# Shaping a nanobody against a CheX-like domain

A phenylalanine on a loop stands out at this largely helical site, among methionines, asparagines and glutamates. It belongs to the target, a chemotaxis phosphatase CheX-like domain-containing protein from Thermodesulfobacteriota.

Target sequence: MRISMEELKSLVHSKVTETLEETLENMAFISIEECSKEEASELEQDFLGVNLLVTEPALFEIHLNISKELLFQLAENMYAMDRDELDEQLIKDLLAEILNTSAGLFMTAILPPEKHFTLGLPELTDGISNNNDDAELKFYYIAEDCPLTVEIMAADTDSLKSLFNN

Starting binder, a 118-residue nanobody: QVQLVESGGGLVQAGGSLRLSCVVSGSTSGNYRMGWYRQAPGKQRELVAAINSGGRTKYVDSVKGRFTISKDNAKKTVYLQMNSLKPEDTADYFCNLFSTSRNYGTVWGQGTQVTVSS

Structure prediction before any mutation:
């Protein structure tokens, strides 16, 4: 059974939200809320980013952009450290870990239990400055009054749709 | 393959104490968070206490000041010290582990029953 782009967006949005919430709540005891692009744009836009390529069973990328302030709060909770004890490399390592964990949970949630998947290494970026705000599979969240976004990018959405066809 | 084994449950009178243990077997590399959840008959499973890799803890309001979660990394064991027990603490208690490494997701133990008589 072939799903529509609208169905794909709904399924991906639901699974991204579920697994991102699971990641942040378990790692750092922080909850997220879905929001609109407009609501997110009203908040501080100082971001760091990380991207990760999924190569099997389908080829696509997961892009996470996160408020630097939120990332510091996550690190404070995750490591039980004061802000002045955190350094930039630790923050970047945490961001990479968040995406790797979220991506693994996402693939596990959409694939049968025995199905293998392959993740590339996370690649850090400078943040949202190059983001396509009109991307079809871009989702906006708020946590602790700070914004974050997840974008799923695939050159061939039919390949991505196949992950959800039974 | 990560497995969790709970112990220390039982029958205790109100005001008493119990210490639950959760032993982790298998590989647990990376950052992890462990927790205790409970489920009373007819209710949903709820978080009781959690401890993350850095040692930061979280408690549900109803147990704050009475329960203490702790871990012993050398023994791969998480403890829940339950003091001043009340009949409403009666439930099945489950250990849970969330790992940021190889085995993505949450692992649950089989549970241990705690019964607090009035």
């Amino acid at each position: 059974m072939r799903i529509s782009m609208e169905e794909l967006k709904s399924l991906v949005h639901s699974k991204v939200t579920e697994t991102l919430e699971e990641t942040l709540e378990n790692m750092a005891f922080i909850s997220i809320e879905e929001c609109s692009k407009e609501e997110a744009s009203e908040l501080e836009q100082d971001f760091l980013g990380v991207n990760l390529l999924v190569t099997e069973p389908a080829l696509f990328e997961i892009h996470l952009n996160i408020s630097k302030e939120l990332l510091f709060q996550l690190a404070e909770n995750m490591y039980a450290m004061d802000r002045d004890e955190l350094d930039e490399q630790l923050i970047k390592d945490l961001l990479a870990e968040i995406l790797n964990t979220s991506a693994g949970l996402f693939m596990t949630a959409i694939l049968p239990p025995e199905k293998h998947f392959t993740l590339g290494l996370p690649e850090l970026t400078d943040g949202i400055s190059n983001n396509n705000d009109d991307a079809e599979l871009k989702f906006y969240y708020i946590a602790e009054d700070c914004p974050l976004t997840v974008e799923i990018m695939a050159a061939d959405t039919d390949s991505l749709k196949s992950l959800f066809n039974n | 393959q990560v497995q969790l084994v709970e112990s220390g449950g039982g029958l205790v009178q109100a005001g008493g104490s119990l210490r639950l243990s959760c032993v982790v077997s298998g590989s647990t590399s990376g950052n992890y968070r462990m927790g205790w959840y409970r489920q009373a008959p007819g209710k949903q499973r709820e978080l009781v206490a959690a401890i993350n890799s850095g040692g930061r803890t979280k408690y549900v309001d109803s147990v704050k000041g009475r329960f203490t979660i702790s871990k012993d990394n050398a023994k791969k064991t998480v403890y829940l010290q339950m003091n001043s027990l009340k009949p409403e603490d009666t439930a099945d208690y489950f250990c849970n582990l969330f790992s940021t490494s190889r085995n993505y997701g949450t692992v649950w133990g089989q549970g241990t029953q705690v019964t607090v008589s009035s």

None of these binders has been made or tested; structures and outcomes alike are computed. Numbering runs sequentially along each chain, not by an antibody scheme. Every edit is to the binder, and each mutant is compared with the baseline, the best design so far.

## CDR1 and CDR2 around the target's phenylalanine loop

Q: In CDR2, binder N52 hydrogen-bonds to the backbone of target N77, and binder K58 forms a salt bridge with target E25. Both lie against target F29. Does N52Y with K58R disrupt association?

A: Yes, predicted association is disrupted, and the baseline stays. No reliable bound arrangement emerges. Tyrosine may be too bulky here, but either edit could be responsible.

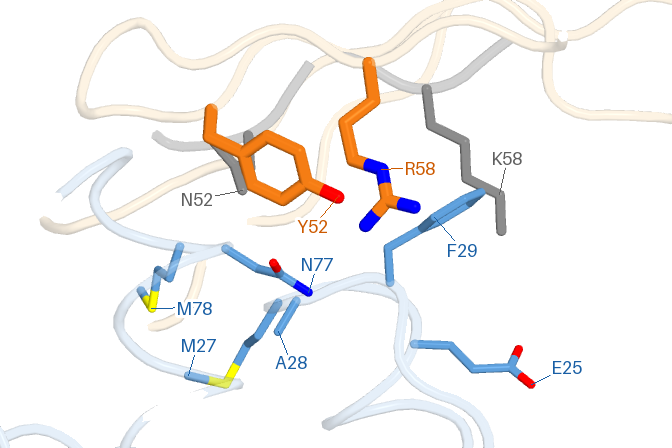
N52Y and K58R near target E25, F29 and N77, with old side chains gray, new ones orange and target residues blue. Each close-up shows one of several predicted models, with close polar atoms joined by dashes; some don't hold up in repeat predictions, and the text doesn't count them.

Q: Binder R33 in CDR1 touches and hydrogen-bonds to target N26. Binder Y104 in CDR3 hydrogen-bonds to target N100 and rests on target T101, G104 and F117. Would you keep or drop a mutant with R33D and Y104L?

A: Drop it; predicted binding suffers, and its placement is uncertain. An aspartate near target E25, or the loss of the tyrosine's contacts, could be the cause.

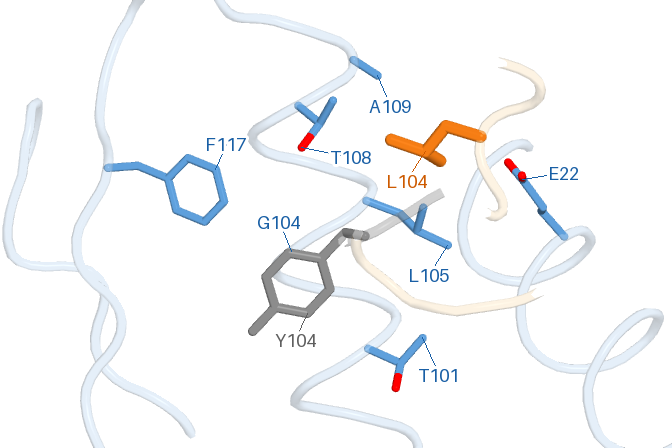
Y104L laid onto the baseline's pose, near target T101, G104 and F117.

Q: Rate R33T alone, which replaces the same arginine on target N26: helps, hurts, or neutral?

A: It helps predicted binding and enters the baseline. Binder T33 hydrogen-bonds to the backbone of target N26 and meets target F29, while binder N52 gains contact with target M78. A short polar side chain probably lets the surfaces fit more closely.

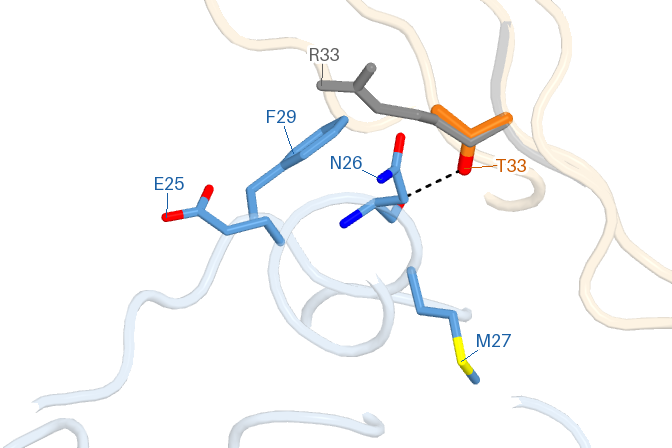
R33T beside target N26, M27 and F29.

Q: Binder N52 now hydrogen-bonds to the backbones of target M27 and N77 and touches target F29 and M78. Binder R102 in CDR3 has no steady partner. Does N52K with R102P push affinity up or down?

A: Sharply down, by prediction, so neither is kept. The mutant finds no dependable pose. Lysine probably cannot reproduce asparagine's short-range bonds, though proline might also distort CDR3.

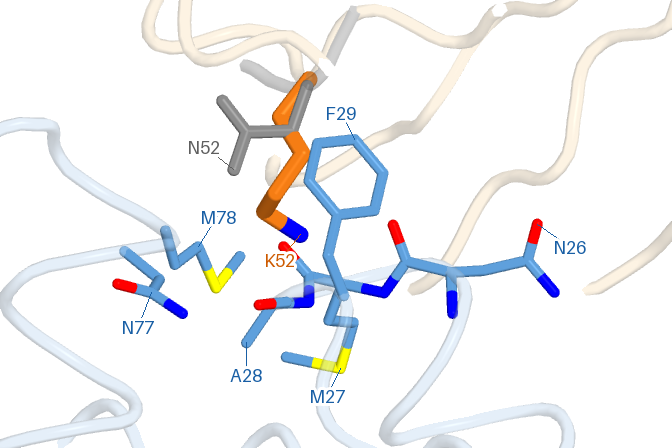
N52K laid onto the baseline's pose, near target M27, F29 and N77.

Q: Does N52L alone, replacing that link between the backbones of target M27 and N77, disrupt association?

A: Yes, modelled association is severely disrupted, with no convincing pose, and the asparagine stays. Leucine is similar in size but its side chain cannot hydrogen-bond, which suggests that the amide is what matters.

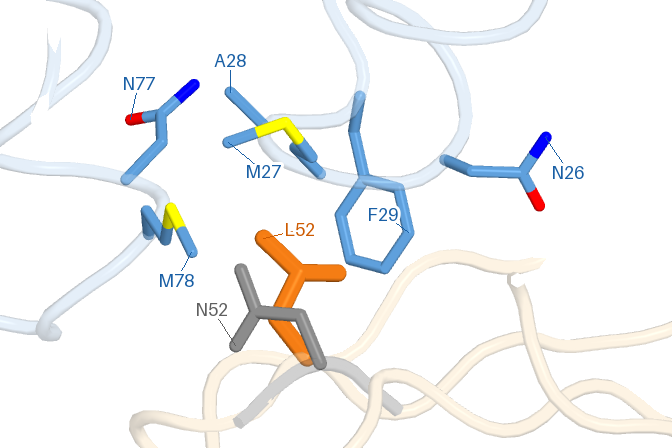
N52L laid onto the baseline's pose, near target M27, F29 and N77.

## CDR2 and CDR3 along the target's helices

Q: Binder K58 pairs with target E25 and touches target F29. Binder T100 in CDR3 lies against target M27 and hydrogen-bonds to target E97 and T101. Would you keep or drop K58Y with T100F?

A: Drop it; predicted binding suffers badly, and no trustworthy complex forms. Losing the salt bridge and crowding a small polar position are both plausible causes.

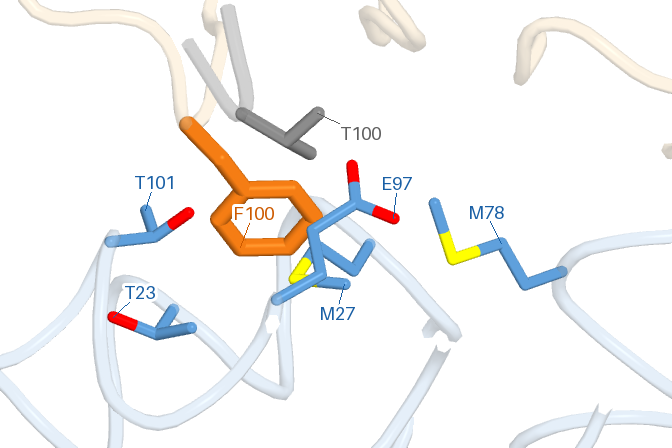
T100F laid onto the baseline's pose, near target M27, E97 and T101.

Q: Binder R56 in CDR2 lies across target F29, N77 and A80, hydrogen-bonding to target N77 and the backbone of target E76. How would you rate R56A?

A: It hurts predicted binding greatly and is discarded. The binder cannot be placed with confidence. Alanine is probably too short to cover this patch.

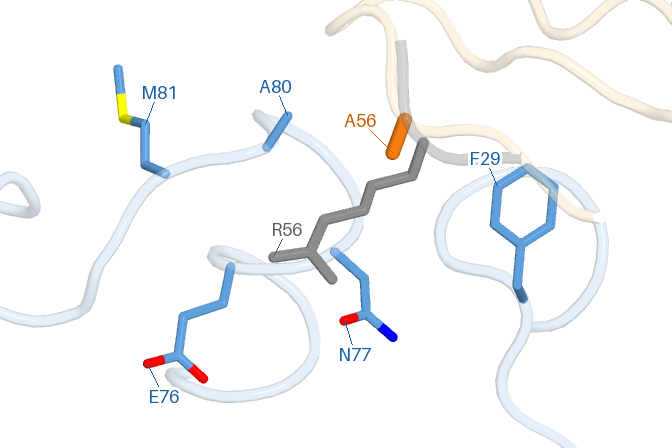
R56A beside target F29, E76, N77 and A80.

Q: Binder G54 in CDR2 makes a backbone-to-backbone hydrogen bond with target M78. In your opinion, does G54D push affinity up or down?

A: Computed affinity goes far down, without a settled pose, so glycine stays. Such a close backbone approach may leave no room for a side chain, or may need a turn that glycine adopts most easily.

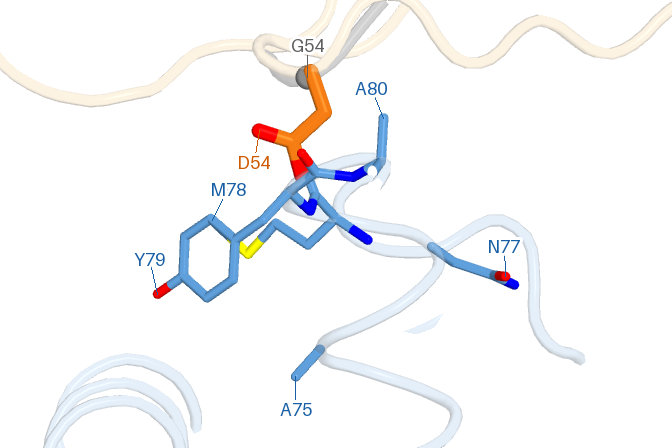
G54D laid onto the baseline's pose, near target N77, M78 and Y79.

Q: Binder R56 still covers target F29, N77 and A80, while binder F98 in CDR3 rests on target E22, N26, T101 and L105. Does R56K with F98W disrupt association?

A: No, predicted association is promoted, and both edits join the baseline. Binder W98 gains a hydrogen bond to target E22 and contact with target T23 and M27, but leaves target L105. Binder K56 still touches target F29 and N77, without the arginine's hydrogen bonds, and binder N52 loses contact with target M78. The larger ring and its NH may explain the gain, though neither edit is tried alone.

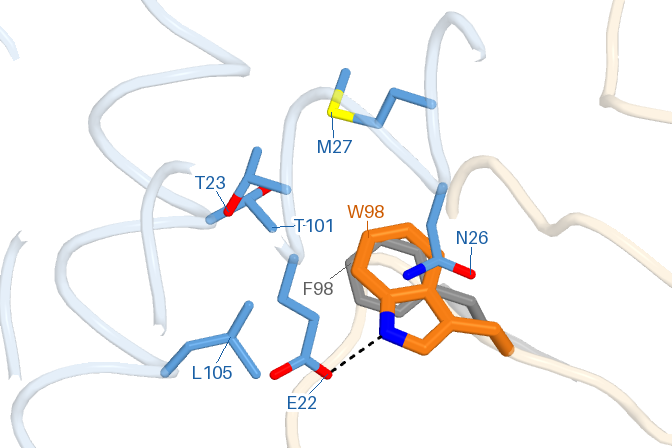
F98W among target E22, T23, N26, M27 and T101.

Q: Binder S53 in CDR2 only grazes target M78. Would you keep or drop the S53D mutant?

A: Drop it; binding is expected to suffer greatly, and the pose is unresolved. So light a contact does not explain the loss, although a charge beside a nonpolar methionine may be costly.

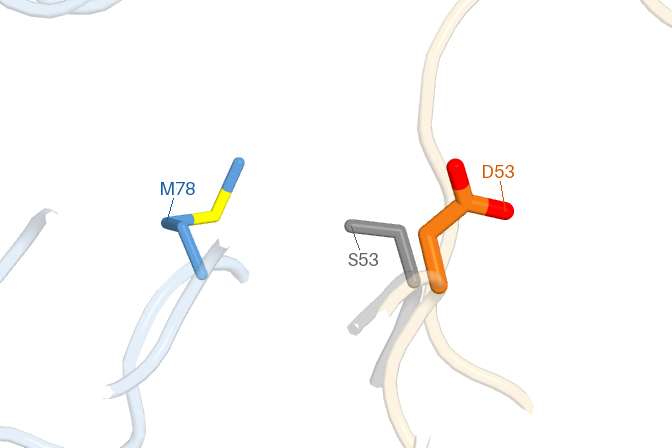
S53D laid onto the baseline's pose, beside target M78.

Q: Binder I51 in CDR2 brushes target F29, and binder W98 spans target E22, T23, N26, M27 and T101. Rate I51M with W98T: helps, hurts, or neutral?

A: The pair hurts predicted binding severely and is set aside. The binder docks differently, with its M51 grazing target A80 and its T98 against target Y79. Losing the large ring may remove an anchor, but the methionine could contribute.

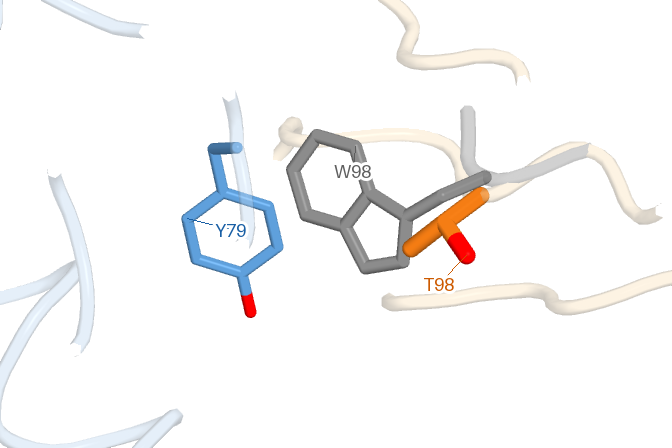
W98T near target Y79, with the old binder laid onto the new pose.

## CDR3, and the loops facing the target's methionines

Q: In the current baseline, binder Y104 no longer holds any steady contact with the target. Would you expect Y104I to push affinity up or down?

A: Up, by prediction, and the edit is carried forward. The isoleucine has no steady partner either, so contacts do not explain the gain.

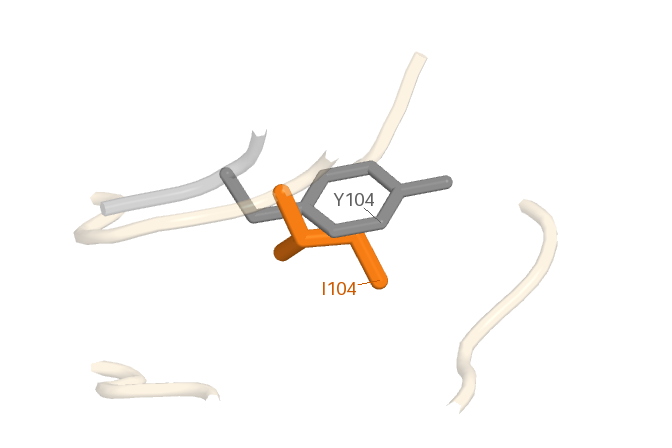
Y104I, with no target residue close enough to be drawn.

Q: Binder W98 hydrogen-bonds to target E22 and covers the neighboring helical surface. Does W98H disrupt association?

A: Yes, heavily in the prediction, and tryptophan stays. No reliable pose is found. Histidine can also donate a hydrogen bond, so a broad nonpolar ring seems to be the missing feature.

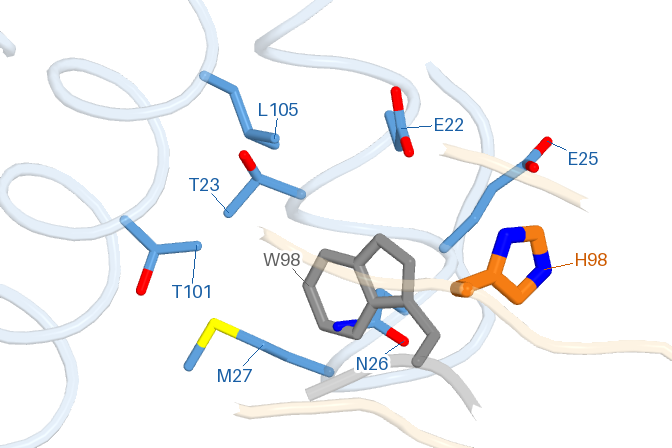
W98H among target E22, T23, N26, M27 and T101.

Q: Binder N31 in CDR1 touches target M78 and hydrogen-bonds to target E97. Binder S53 now hydrogen-bonds to the backbone of target M78. Would you keep or drop N31Y with S53T?

A: Keep it; predicted binding improves, making this the baseline. Binder Y31 settles against target M27, M78 and Y79 and hydrogen-bonds to the backbone of target M78, which binder T53 only brushes. An aromatic ring plausibly suits this nonpolar patch, though the two edits' effects cannot be separated.

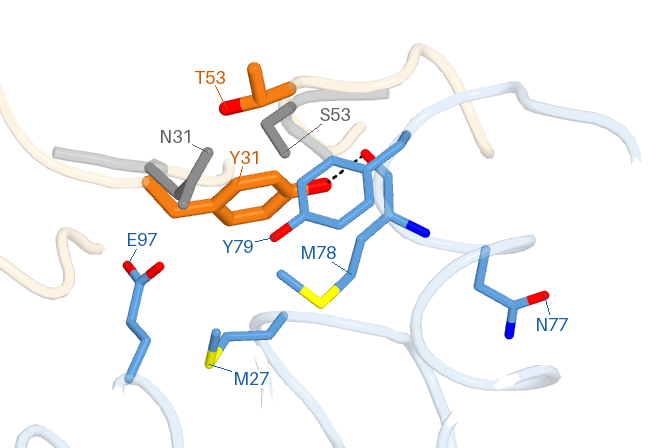
N31Y and S53T near target M27, M78, Y79 and E97.

Q: Binder Y31 covers target M27, M78 and Y79, and binder A50 in CDR2 sits against target F29. How would you rate Y31S with A50G?

A: It hurts modelled binding, and the baseline stands. Binder S31 hydrogen-bonds to target E97, binder G50 hardly reaches target F29, and binder T53 gains contact with target M78. Both edits remove nonpolar surface, which the new contacts apparently fail to repay.

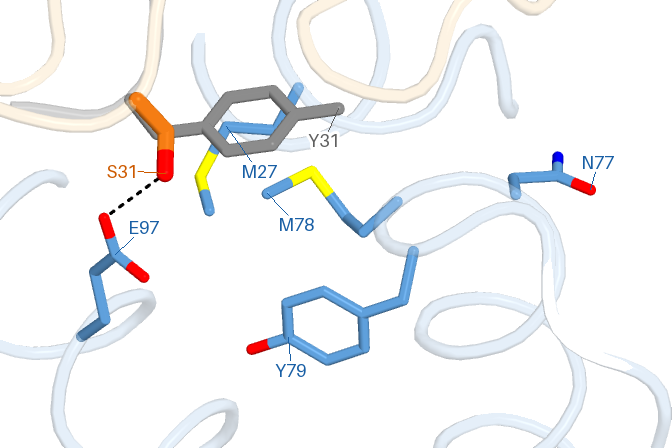
Y31S near target M27, M78, Y79 and E97.

Q: Binder W98 still lies against target E22, T23, N26, M27 and T101. What is your view: does W98R push affinity up or down?

A: Predicted affinity falls steeply, and the edit is dropped. No credible pose appears. Arginine could in principle pair with target E22, but a flexible charged chain is probably a poor substitute for a broad ring.

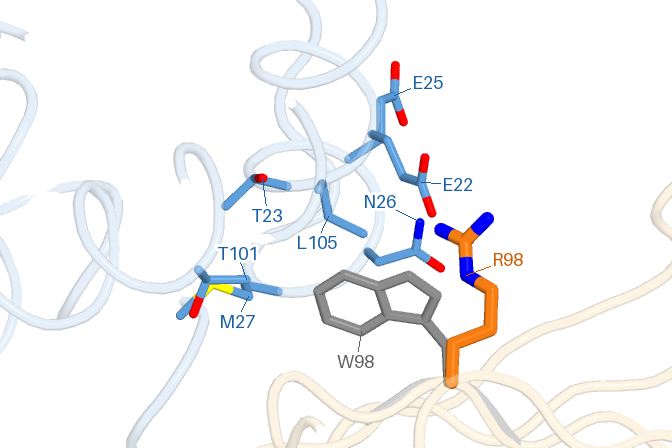
W98R laid onto the baseline's pose, near target E22, N26, M27 and T101.

## The whole interface

The best design carries N31Y, R33T, S53T, R56K, F98W and Y104I. It is predicted to bind far better than the start, with a confidently modelled interface.

Final sequence: QVQLVESGGGLVQAGGSLRLSCVVSGSTSGYYTMGWYRQAPGKQRELVAAINTGGKTKYVDSVKGRFTISKDNAKKTVYLQMNSLKPEDTADYFCNLWSTSRNIGTVWGQGTQVTVSS

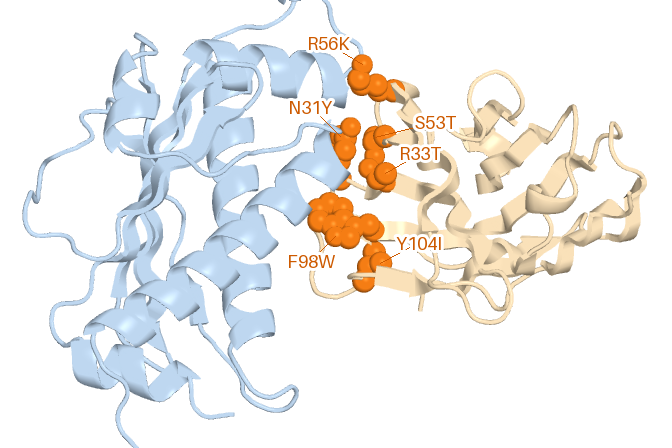
The final complex, with the target pale blue, the binder pale orange and side chains that differ from the start as orange spheres.

The predictions favor surrounding target F29 with compact side chains at binder T33, A50 and N52 and long ones at binder K56 and K58, the latter pairing with target E25. They also favor hydrogen bonds to the target's backbone, especially from asparagine at binder position 52 and glycine at 54.

The best-ranked binder places large aromatics on the surface around target M27: tryptophan at binder position 98 and, on evidence from paired edits only, tyrosine at 31. Its small polar T100 bonds to target E97. Isoleucine is favored over tyrosine at binder position 104, for no reason visible in the contacts.

In the binder, the predictions argue most clearly against leucine at 52, aspartate at 53 or 54, alanine at 56, and histidine or arginine at 98.